Side-chain substitutions in a minibinder against a plant 60S acidic ribosomal protein

The surface covered by the binder consisted mostly of β-strands, rich in serine and valine, with a few loop residues at the margins. It belonged to a protein of the 60S acidic ribosomal protein family from Mesangiospermae, and the sequence used may represent a single domain.

Target sequence: MGVFSFVCKSKGGEWTAKQHEGDLEASASSTYDLQRKLVQTALSADSSGGVQSSFSLVSPTSAVFVVVIGGGGGGGFAAGGGREEEGRI

Starting minibinder, 79 residues: LSPAFLAFLRAQYRLSVDVQREEGVEIRSKSFREESPTRISYRIDVPKARIRSWIEGNVLTFITDFADGTVHERTWRLQ

Computed backbone of the complex, before any changes:
């Protein structure tokens, strides 16, 4: 089981993420694309199982994103209807 | 509910608090509660936002209410 935690910040229409207590980074022009990149990056580091993730805004320009791989919850969290409500339909 | 979901919520809570502190934001109150393996929650109140998350049964909910009236909400059904 791997837990990957990221602090995300927005500046000038760009979102960047830096891993808490790690070296992973990414950037994207939307929170959706950022989340996708971060999950792919975490999966490259840990391929042991299913993916569960959550993106949480803590201010208009700051968020926390956590990815759990191989957590044993069986297809729930990330797979079980995890549609983004952040401007996506 | 697996230990991974607890680790997930603890990480979300910890980093949410850390972000507020790094930005110099006063935290009015905060709590993390483990009432049972299927009832886990946290709350962080700051001047411009109320940040809440909880697992109850098989549902995970995240809500941030901003002082300007905007709301960020996500709900997941766990399996």
């Amino acid at each position: 089981m791997g837990v990957f935690s990221f602090v995300c910040k927005s500046k000038g229409g760009e979102w960047t993420a830096k891993q808490h207590e790690g070296d992973l980074e990414a950037s994207a022009s939307s929170t959706y694309d950022l989340q996708r990149k971060l999950v792919q990056t975490a999966l490259s580091a840990d391929s042991s199982g299913g993916v569960q993730s959550s993106f949480s805004l803590v201010s208009p320009t700051s968020a926390v994103f956590v990815v759990v791989i191989g957590g044993g919850g069986g297809g729930g969290f990330a797979a079980g209807g995890g549609r983004e409500e952040e401007g996506r339909i | 509910l697996s230990p991974a979901f607890l680790a997930f919520l603890r990480a979300q809570y910890r980093l949410s608090v850390d972000v507020q502190r790094e930005e110099g934001v006063e935290i009015r109150s905060k709590s993390f509660r483990e009432e049972s393996p299927t009832r886990i929650s946290y709350r962080i109140d700051v001047p411009k936002a109320r940040i809440r998350s909880w697992i109850e049964g098989n549902v995970l909910t995240f809500i941030t209410d901003f002082a300007d009236g905007t709301v960020h909400e996500r709900t997941w059904r766990l399996q």

All structures and outcomes were computed, so each verdict rests on a predicted interface and none on an experiment. Each mutant was made from the best design so far and compared with it.

(1) Phenylalanine 5, in the binder's first helix, was changed to valine. The starting design had no reliable placement on the target, so no partners could be assigned to Phe5. Computed binding stayed about level, and the substitution was not kept. Val5 made no consistent contact with the target.

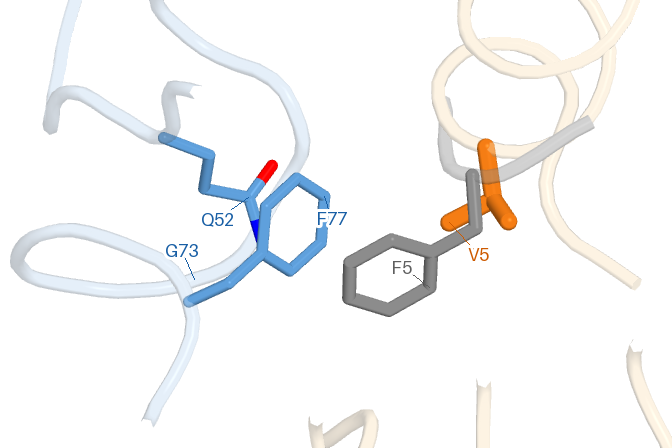
Binder phenylalanine 5 to valine, with the old side chain in gray, the new one in orange, and target Gln52, Gly73 and Phe77 in blue. Dashes in these pictures mark polar contacts in a single prediction; the text counts only contacts that most of the models share.

(2) Phenylalanine 66, in the binder's fourth strand and likewise without defined partners, was changed to leucine. The mutant performed much like the starting design in silico and was set aside. Its position on the target remained uncertain.

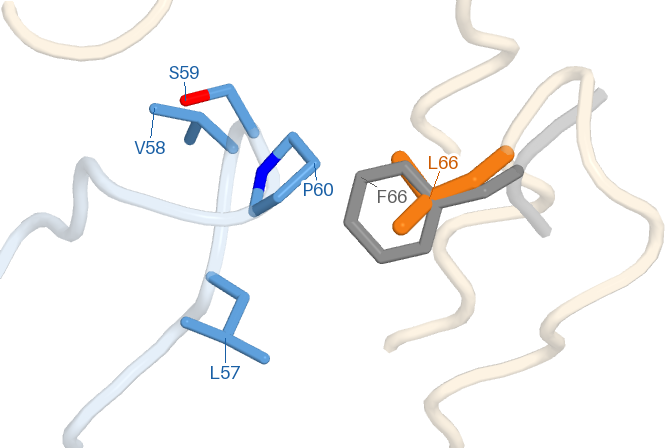
Binder phenylalanine 66 to leucine, with target Leu57, Val58, Ser59 and Pro60.

(3) Two substitutions were combined: arginine 14 to aspartate in the binder's first helix, and leucine 60 to arginine in its fourth strand. Neither original residue had assignable contacts. The mutant was predicted to bind worse and was dropped. With neither design reliably placed, the structures offered no explanation.

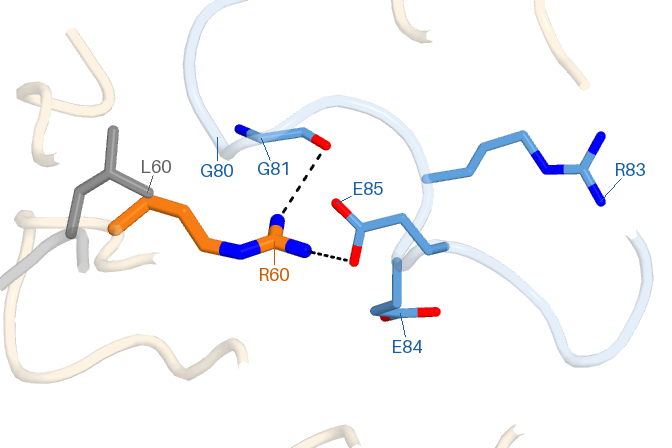
Binder leucine 60 to arginine, with the old binder laid onto the new pose beside target Gly80, Gly81, Arg83, Glu84 and Glu85.

(4) Phenylalanine 62 was changed to threonine in the binder's fourth strand, and tryptophan 76 to arginine in its fifth. The partners of both aromatic residues were undefined. Together the substitutions were predicted to stabilize the complex, and the mutant became the best design so far. The binder now had a defined position, with Thr62 against target Ser56 and Arg76 hydrogen-bonded to the backbone of target Ser53. Polar side chains may have suited this serine-rich strand better than bulky rings, although neither substitution could be credited alone.

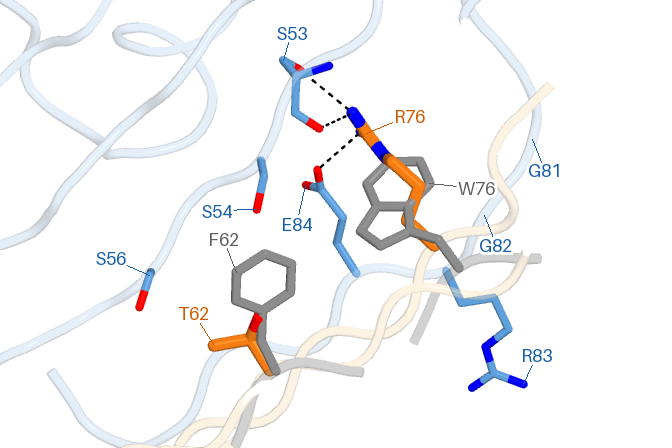
Binder phenylalanine 62 to threonine and tryptophan 76 to arginine, with target residues including Ser53, Ser54 and Ser56.

(5) Binder phenylalanine 66, which now rested on target Leu57, Ser59 and Pro60, was changed to methionine. Computed binding went down, and phenylalanine was retained. Met66 touched Ser59 and Pro60 but no longer Leu57. Binder Thr62 and Arg74 lost contacts with target Ser56 and Gln35, while binder Val19 and Glu23 gained them with target Val58 and Ser62. A flexible methionine may have supported this edge of the interface less firmly than the ring.

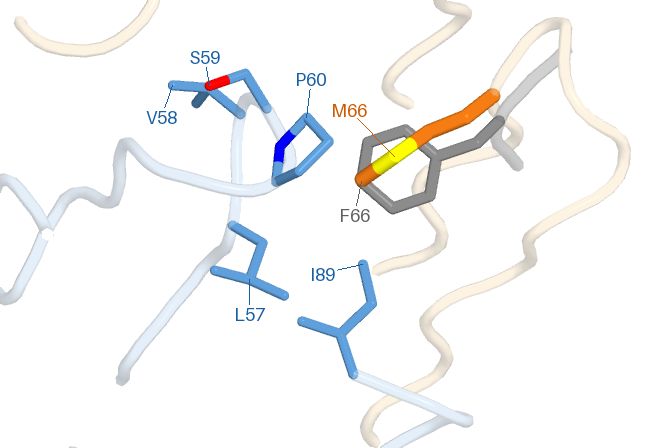
Binder phenylalanine 66 to methionine, with target Leu57, Val58, Ser59, Pro60 and Ile89.

(6) Binder leucine 15 was changed to lysine, and arginine 76 to glutamate. Leu15, on the first helix, had nestled among target Ser5, Phe6, Val7, His20 and Val64, while Arg76 had bonded to the backbone of target Ser53. The mutant underperformed severely in silico and was discarded. It had no dependable placement. Either a charge in a largely nonpolar patch or the loss of arginine's hydrogen-bond donors could have been responsible.

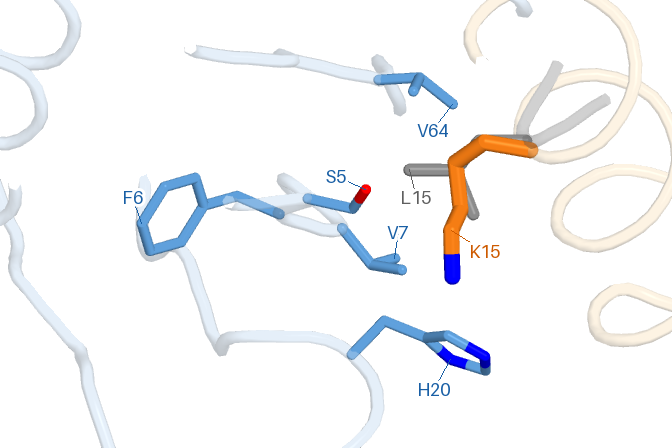
Binder leucine 15 to lysine, with target Ser5, Phe6, Val7, His20 and Val64.

(7) Phenylalanine 66 to leucine was paired with threonine 75 to glutamate, in the binder's fifth strand. Phe66 had covered target Leu57, Ser59 and Pro60, whereas Thr75 had only grazed target Gly82 and Arg83. The pair was predicted to destabilize the complex greatly and was not carried forward. No reliable arrangement remained. The glutamate might have been repelled by the acidic stretch following target Arg83, but this mutant could not separate the two substitutions.

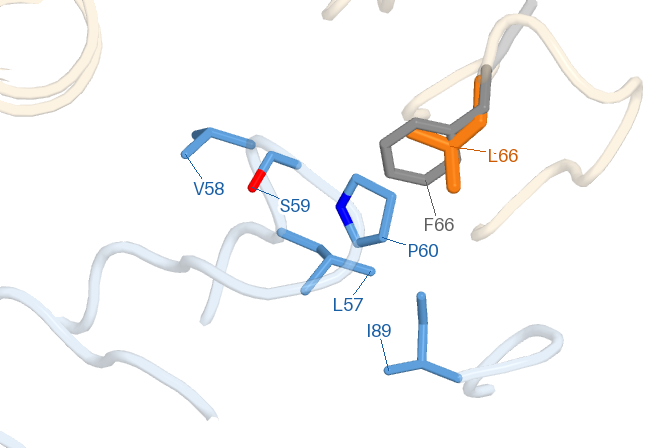
Binder phenylalanine 66 to leucine, with the mutant laid onto the earlier pose beside target Leu57, Val58, Ser59, Pro60 and Ile89.

(8) Glutamate 23 of the binder's first helix, which formed a salt bridge with target Lys9, was changed to lysine. Computed binding fell sharply, so glutamate stayed. The mutant could no longer be positioned with confidence. Reversing the charge probably turned an attraction into a repulsion between two lysines.

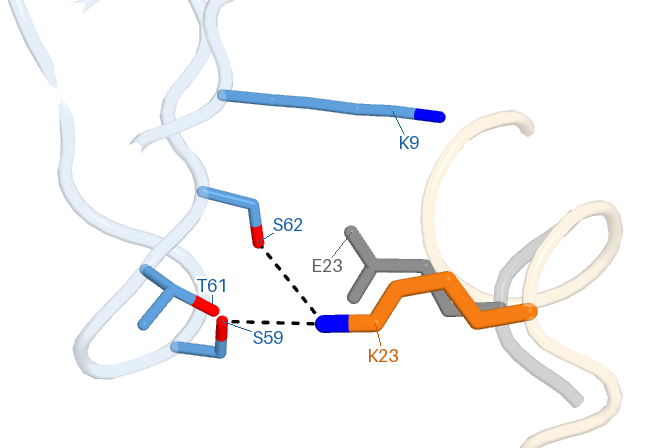
Binder glutamate 23 to lysine, with target Lys9, Ser59, Thr61 and Ser62.

(9) Binder leucine 15 was changed to lysine alone, replacing the side chain seated among target Ser5, Phe6, Val7, His20 and Val64. This mutant was predicted to bind far worse and was rejected. It too lacked a settled position, showing that the substitution was disruptive even with binder Arg76 intact. The likely cost was that of removing water from a charged group in a mostly hydrophobic site.

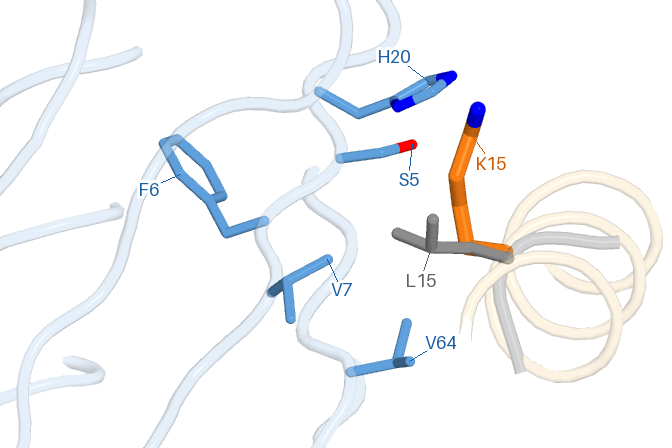
Binder leucine 15 to lysine, shown among target Ser5, Phe6, Val7, His20 and Val64.

(10) Binder leucine 60, in only marginal contact with target Ser54, was changed to glutamine. A large drop in computed binding followed, and leucine was kept. The binder's placement became uncertain, which so slight a contact did not explain. Leu60 may have helped to maintain the binder's own hydrophobic packing.

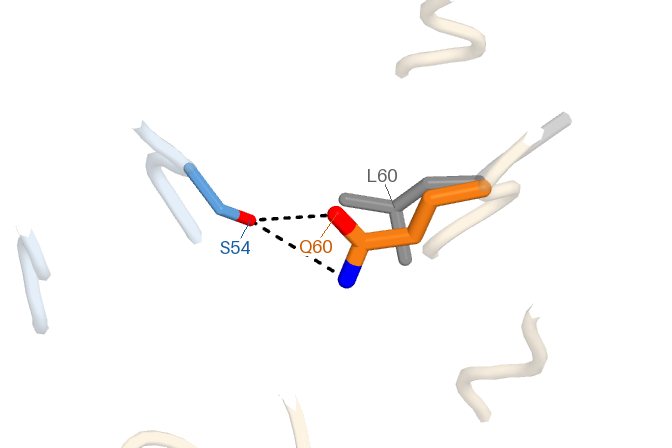
Binder leucine 60 to glutamine, with target Ser54.

(11) Glutamine 20, in the binder's first helix, was changed to leucine. The glutamine had made a hydrogen bond to the backbone of target Val58. The mutant outperformed the best design so far in silico and replaced it. Leu20 packed against Val58, binder Glu23 gained a hydrogen bond to target Ser62, and binder Leu78 reached target Gln52. Nonpolar contact with the valine was apparently worth more than the hydrogen bond given up.

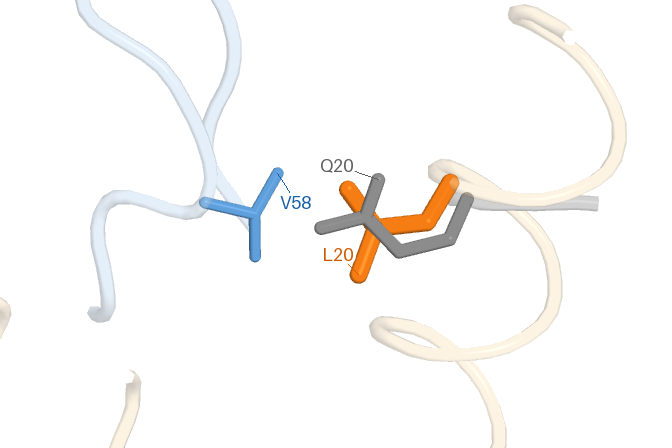
Binder glutamine 20 to leucine, with target Val58.

(12) Tyrosine 42, in the binder's second strand, was changed to phenylalanine, as was leucine 60. Tyr42 had brushed target Ser56, and Leu60 by now lay against target Ser54. The substitutions were predicted to destabilize the complex strongly, and neither was kept. Phe42 had no persistent target contact, while Phe60 still met Ser54. Binder Gln12 exchanged packing on target Ser56 for a hydrogen bond and reached target Val66; binder Thr62 also bonded to Ser56, and binder Arg74 left target Phe55. Crowding by the new ring or loss of the tyrosine hydroxyl might have mattered, but the contacts gave no clear cause.

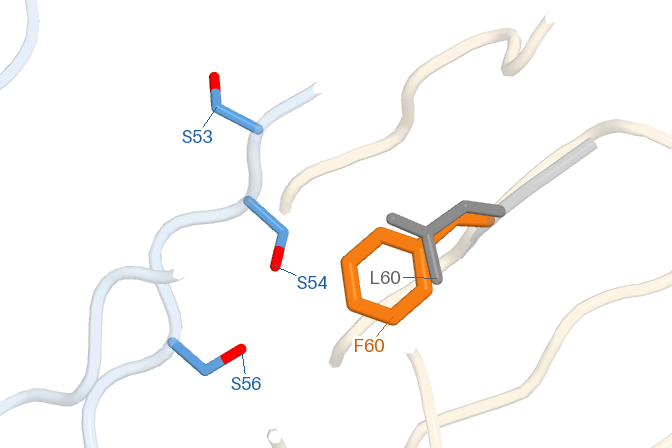
Binder leucine 60 to phenylalanine, with target Ser53, Ser54 and Ser56.

(13) Binder phenylalanine 66, still lying on target Leu57, Ser59 and Pro60, was changed to leucine by itself. Computed binding was essentially unchanged, and phenylalanine remained. Leu66 touched Ser59 and Pro60, and binder Gln79 gained contact with target Gln52. Because leucine gave up target Leu57 just as methionine had, that loss alone could not explain mutant 5. The result also cast suspicion on threonine 75 to glutamate in mutant 7, although the parent designs differed.

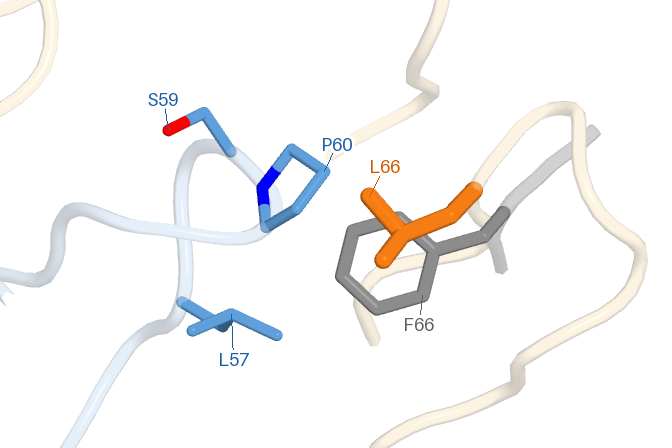
Binder phenylalanine 66 to leucine, with target Leu57, Ser59 and Pro60.

(14) Binder threonine 62, which sat against target Ser56, was changed to asparagine. Computed binding went up, and the substitution was carried forward. Asn62 kept that contact and formed hydrogen bonds to target Ser54 and the backbone of target Phe55. Its amide, able both to donate and to accept, probably reached polar groups that threonine did not. This seemed to outweigh the packing lost by binder Phe8, Gln12 and Arg74 on target Gln52, Ser56 and Phe55, respectively.

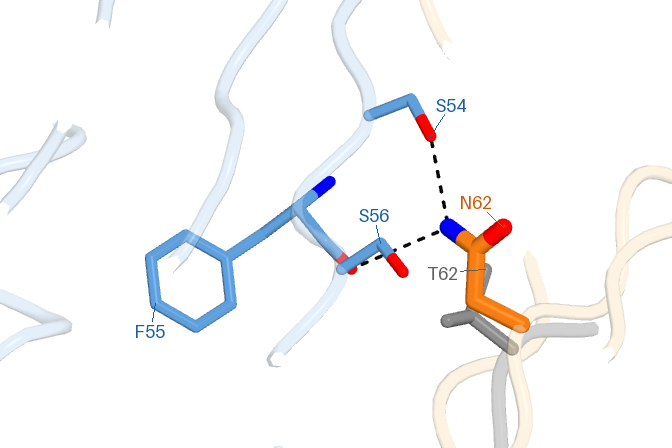
Binder threonine 62 to asparagine, with target Ser54, Phe55 and Ser56.

(15) Threonine 64, in the binder's fourth strand, was changed to isoleucine. It had both touched target Leu57 and hydrogen-bonded to its backbone. The mutant was predicted to bind about equally well and was not adopted. Ile64 lacked the hydrogen bond but contacted target Leu57 and Val58. Binder Gln12 and Val19 gained packing, while binder Phe66 and His72 lost some, so gains and losses plausibly cancelled.

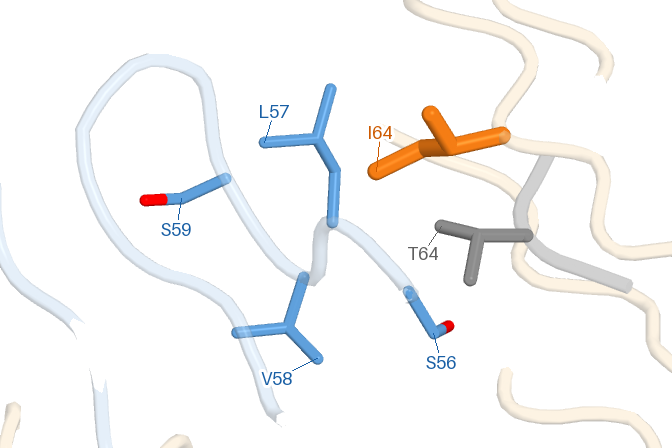
Binder threonine 64 to isoleucine, with target Ser56, Leu57, Val58 and Ser59.

(16) Glutamate 73, in the binder's fifth strand and close to the similarly charged target Glu85, was changed to arginine. The predicted stability of the complex hardly moved, and the best design so far stood. Arg73 made a salt bridge and a backbone hydrogen bond with Glu85 but lay near target Arg83. Binder Asp68, Val71 and His72 added hydrogen bonds to target Arg88, Gly87 and Glu84. One repulsion may have replaced another, and bonds to this probably flexible tail may have been worth little.

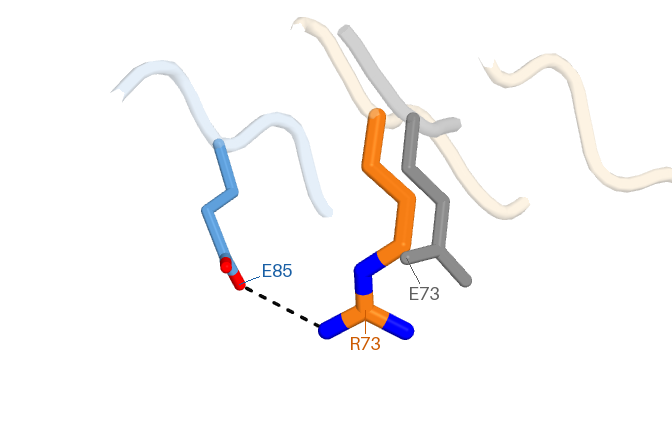
Binder glutamate 73 to arginine, with target Glu85.

(17) Binder leucine 20, in contact with target Val58, was changed to lysine. The mutant underperformed by a wide margin in silico, and leucine was retained. Lys20 both touched Val58 and bonded to its backbone, yet the binder shifted: its Leu60 left target Ser54, and its Asn62 lost the bond to target Phe55. Accommodating the charge may have pulled the binder out of alignment, at a cost that the local contacts did not repay.

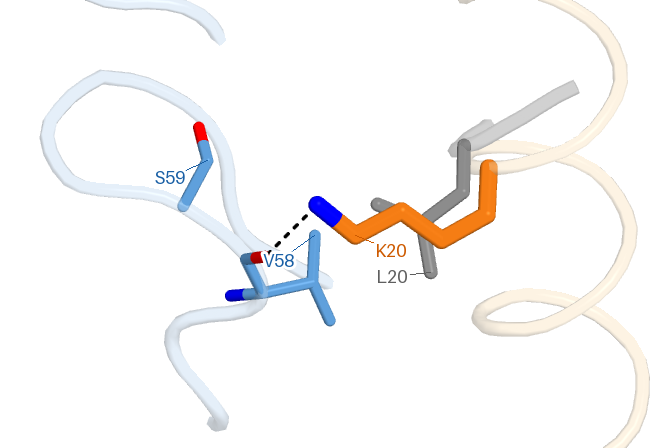
Binder leucine 20 to lysine, with target Val58 and Ser59.

(18) Phenylalanine 8, in the binder's first helix, was changed to leucine. The ring had lain on target Ser54, Val66 and Val68. The mutant was predicted to bind better and was adopted. Leu8 kept those partners and added target Gln52 and Ser53. Binder Phe5, Ala7 and Ala11 gained contact with target Gln52, Met1 and Val66, although binder Asn62 and Leu78 stopped packing against target Ser56 and Gln52. The smaller side chain probably let the helix settle closer to the target.

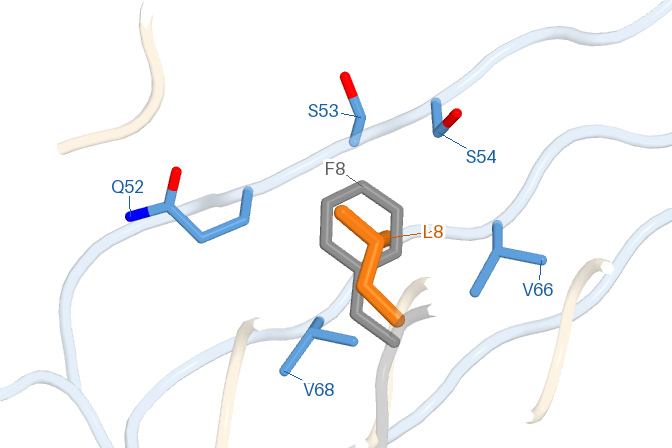
Binder phenylalanine 8 to leucine, with the old binder laid onto the new pose beside target Gln52, Ser53, Ser54, Val66 and Val68.

Mutant 18 was the best design overall. It had a confidently modelled interface and was predicted to bind far better than the starting design. It carried phenylalanine 8 to leucine, glutamine 20 to leucine, phenylalanine 62 to asparagine (by way of threonine) and tryptophan 76 to arginine.

Final sequence: LSPAFLALLRAQYRLSVDVLREEGVEIRSKSFREESPTRISYRIDVPKARIRSWIEGNVLTNITDFADGTVHERTRRLQ

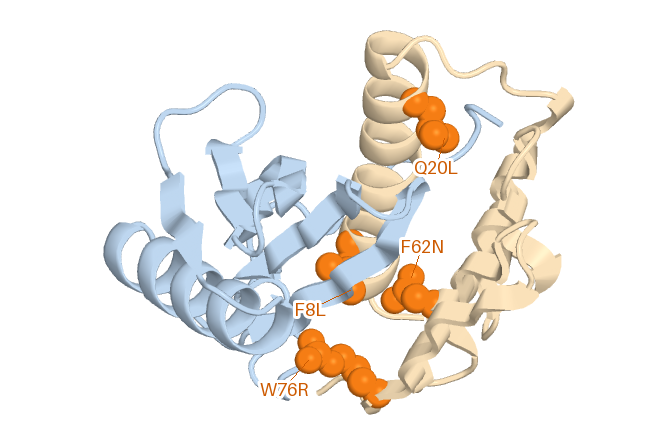
The whole final complex, with the target in pale blue, the binder in pale orange, and side chains that differ from the start as orange spheres.

Against this target, the predictions favored a binder helix with a leucine-rich face: Leu8 on target Val66 and Val68, Leu15 in the patch around target Phe6, Val7 and Val64, and Leu20 on target Val58. An acidic residue at binder position 23 complemented target Lys9. Along the target strand from Ser53 to Leu57, they favored hydrogen-bonding side chains, with Asn62 the clearest case and Arg76 supported only by paired substitutions. Binder position 64 accepted threonine or isoleucine, and position 66, beside target Pro60, accepted phenylalanine or leucine more readily than methionine.

The predictions disfavored lysine at binder positions 15, 20 and 23, and every mutant that replaced Leu60, although only glutamine was tested there alone. Extra bonds to the target's charged tail brought no computed advantage. The preferred binder matched aliphatic side chains to the target's valines and polar ones to its serines and exposed backbone.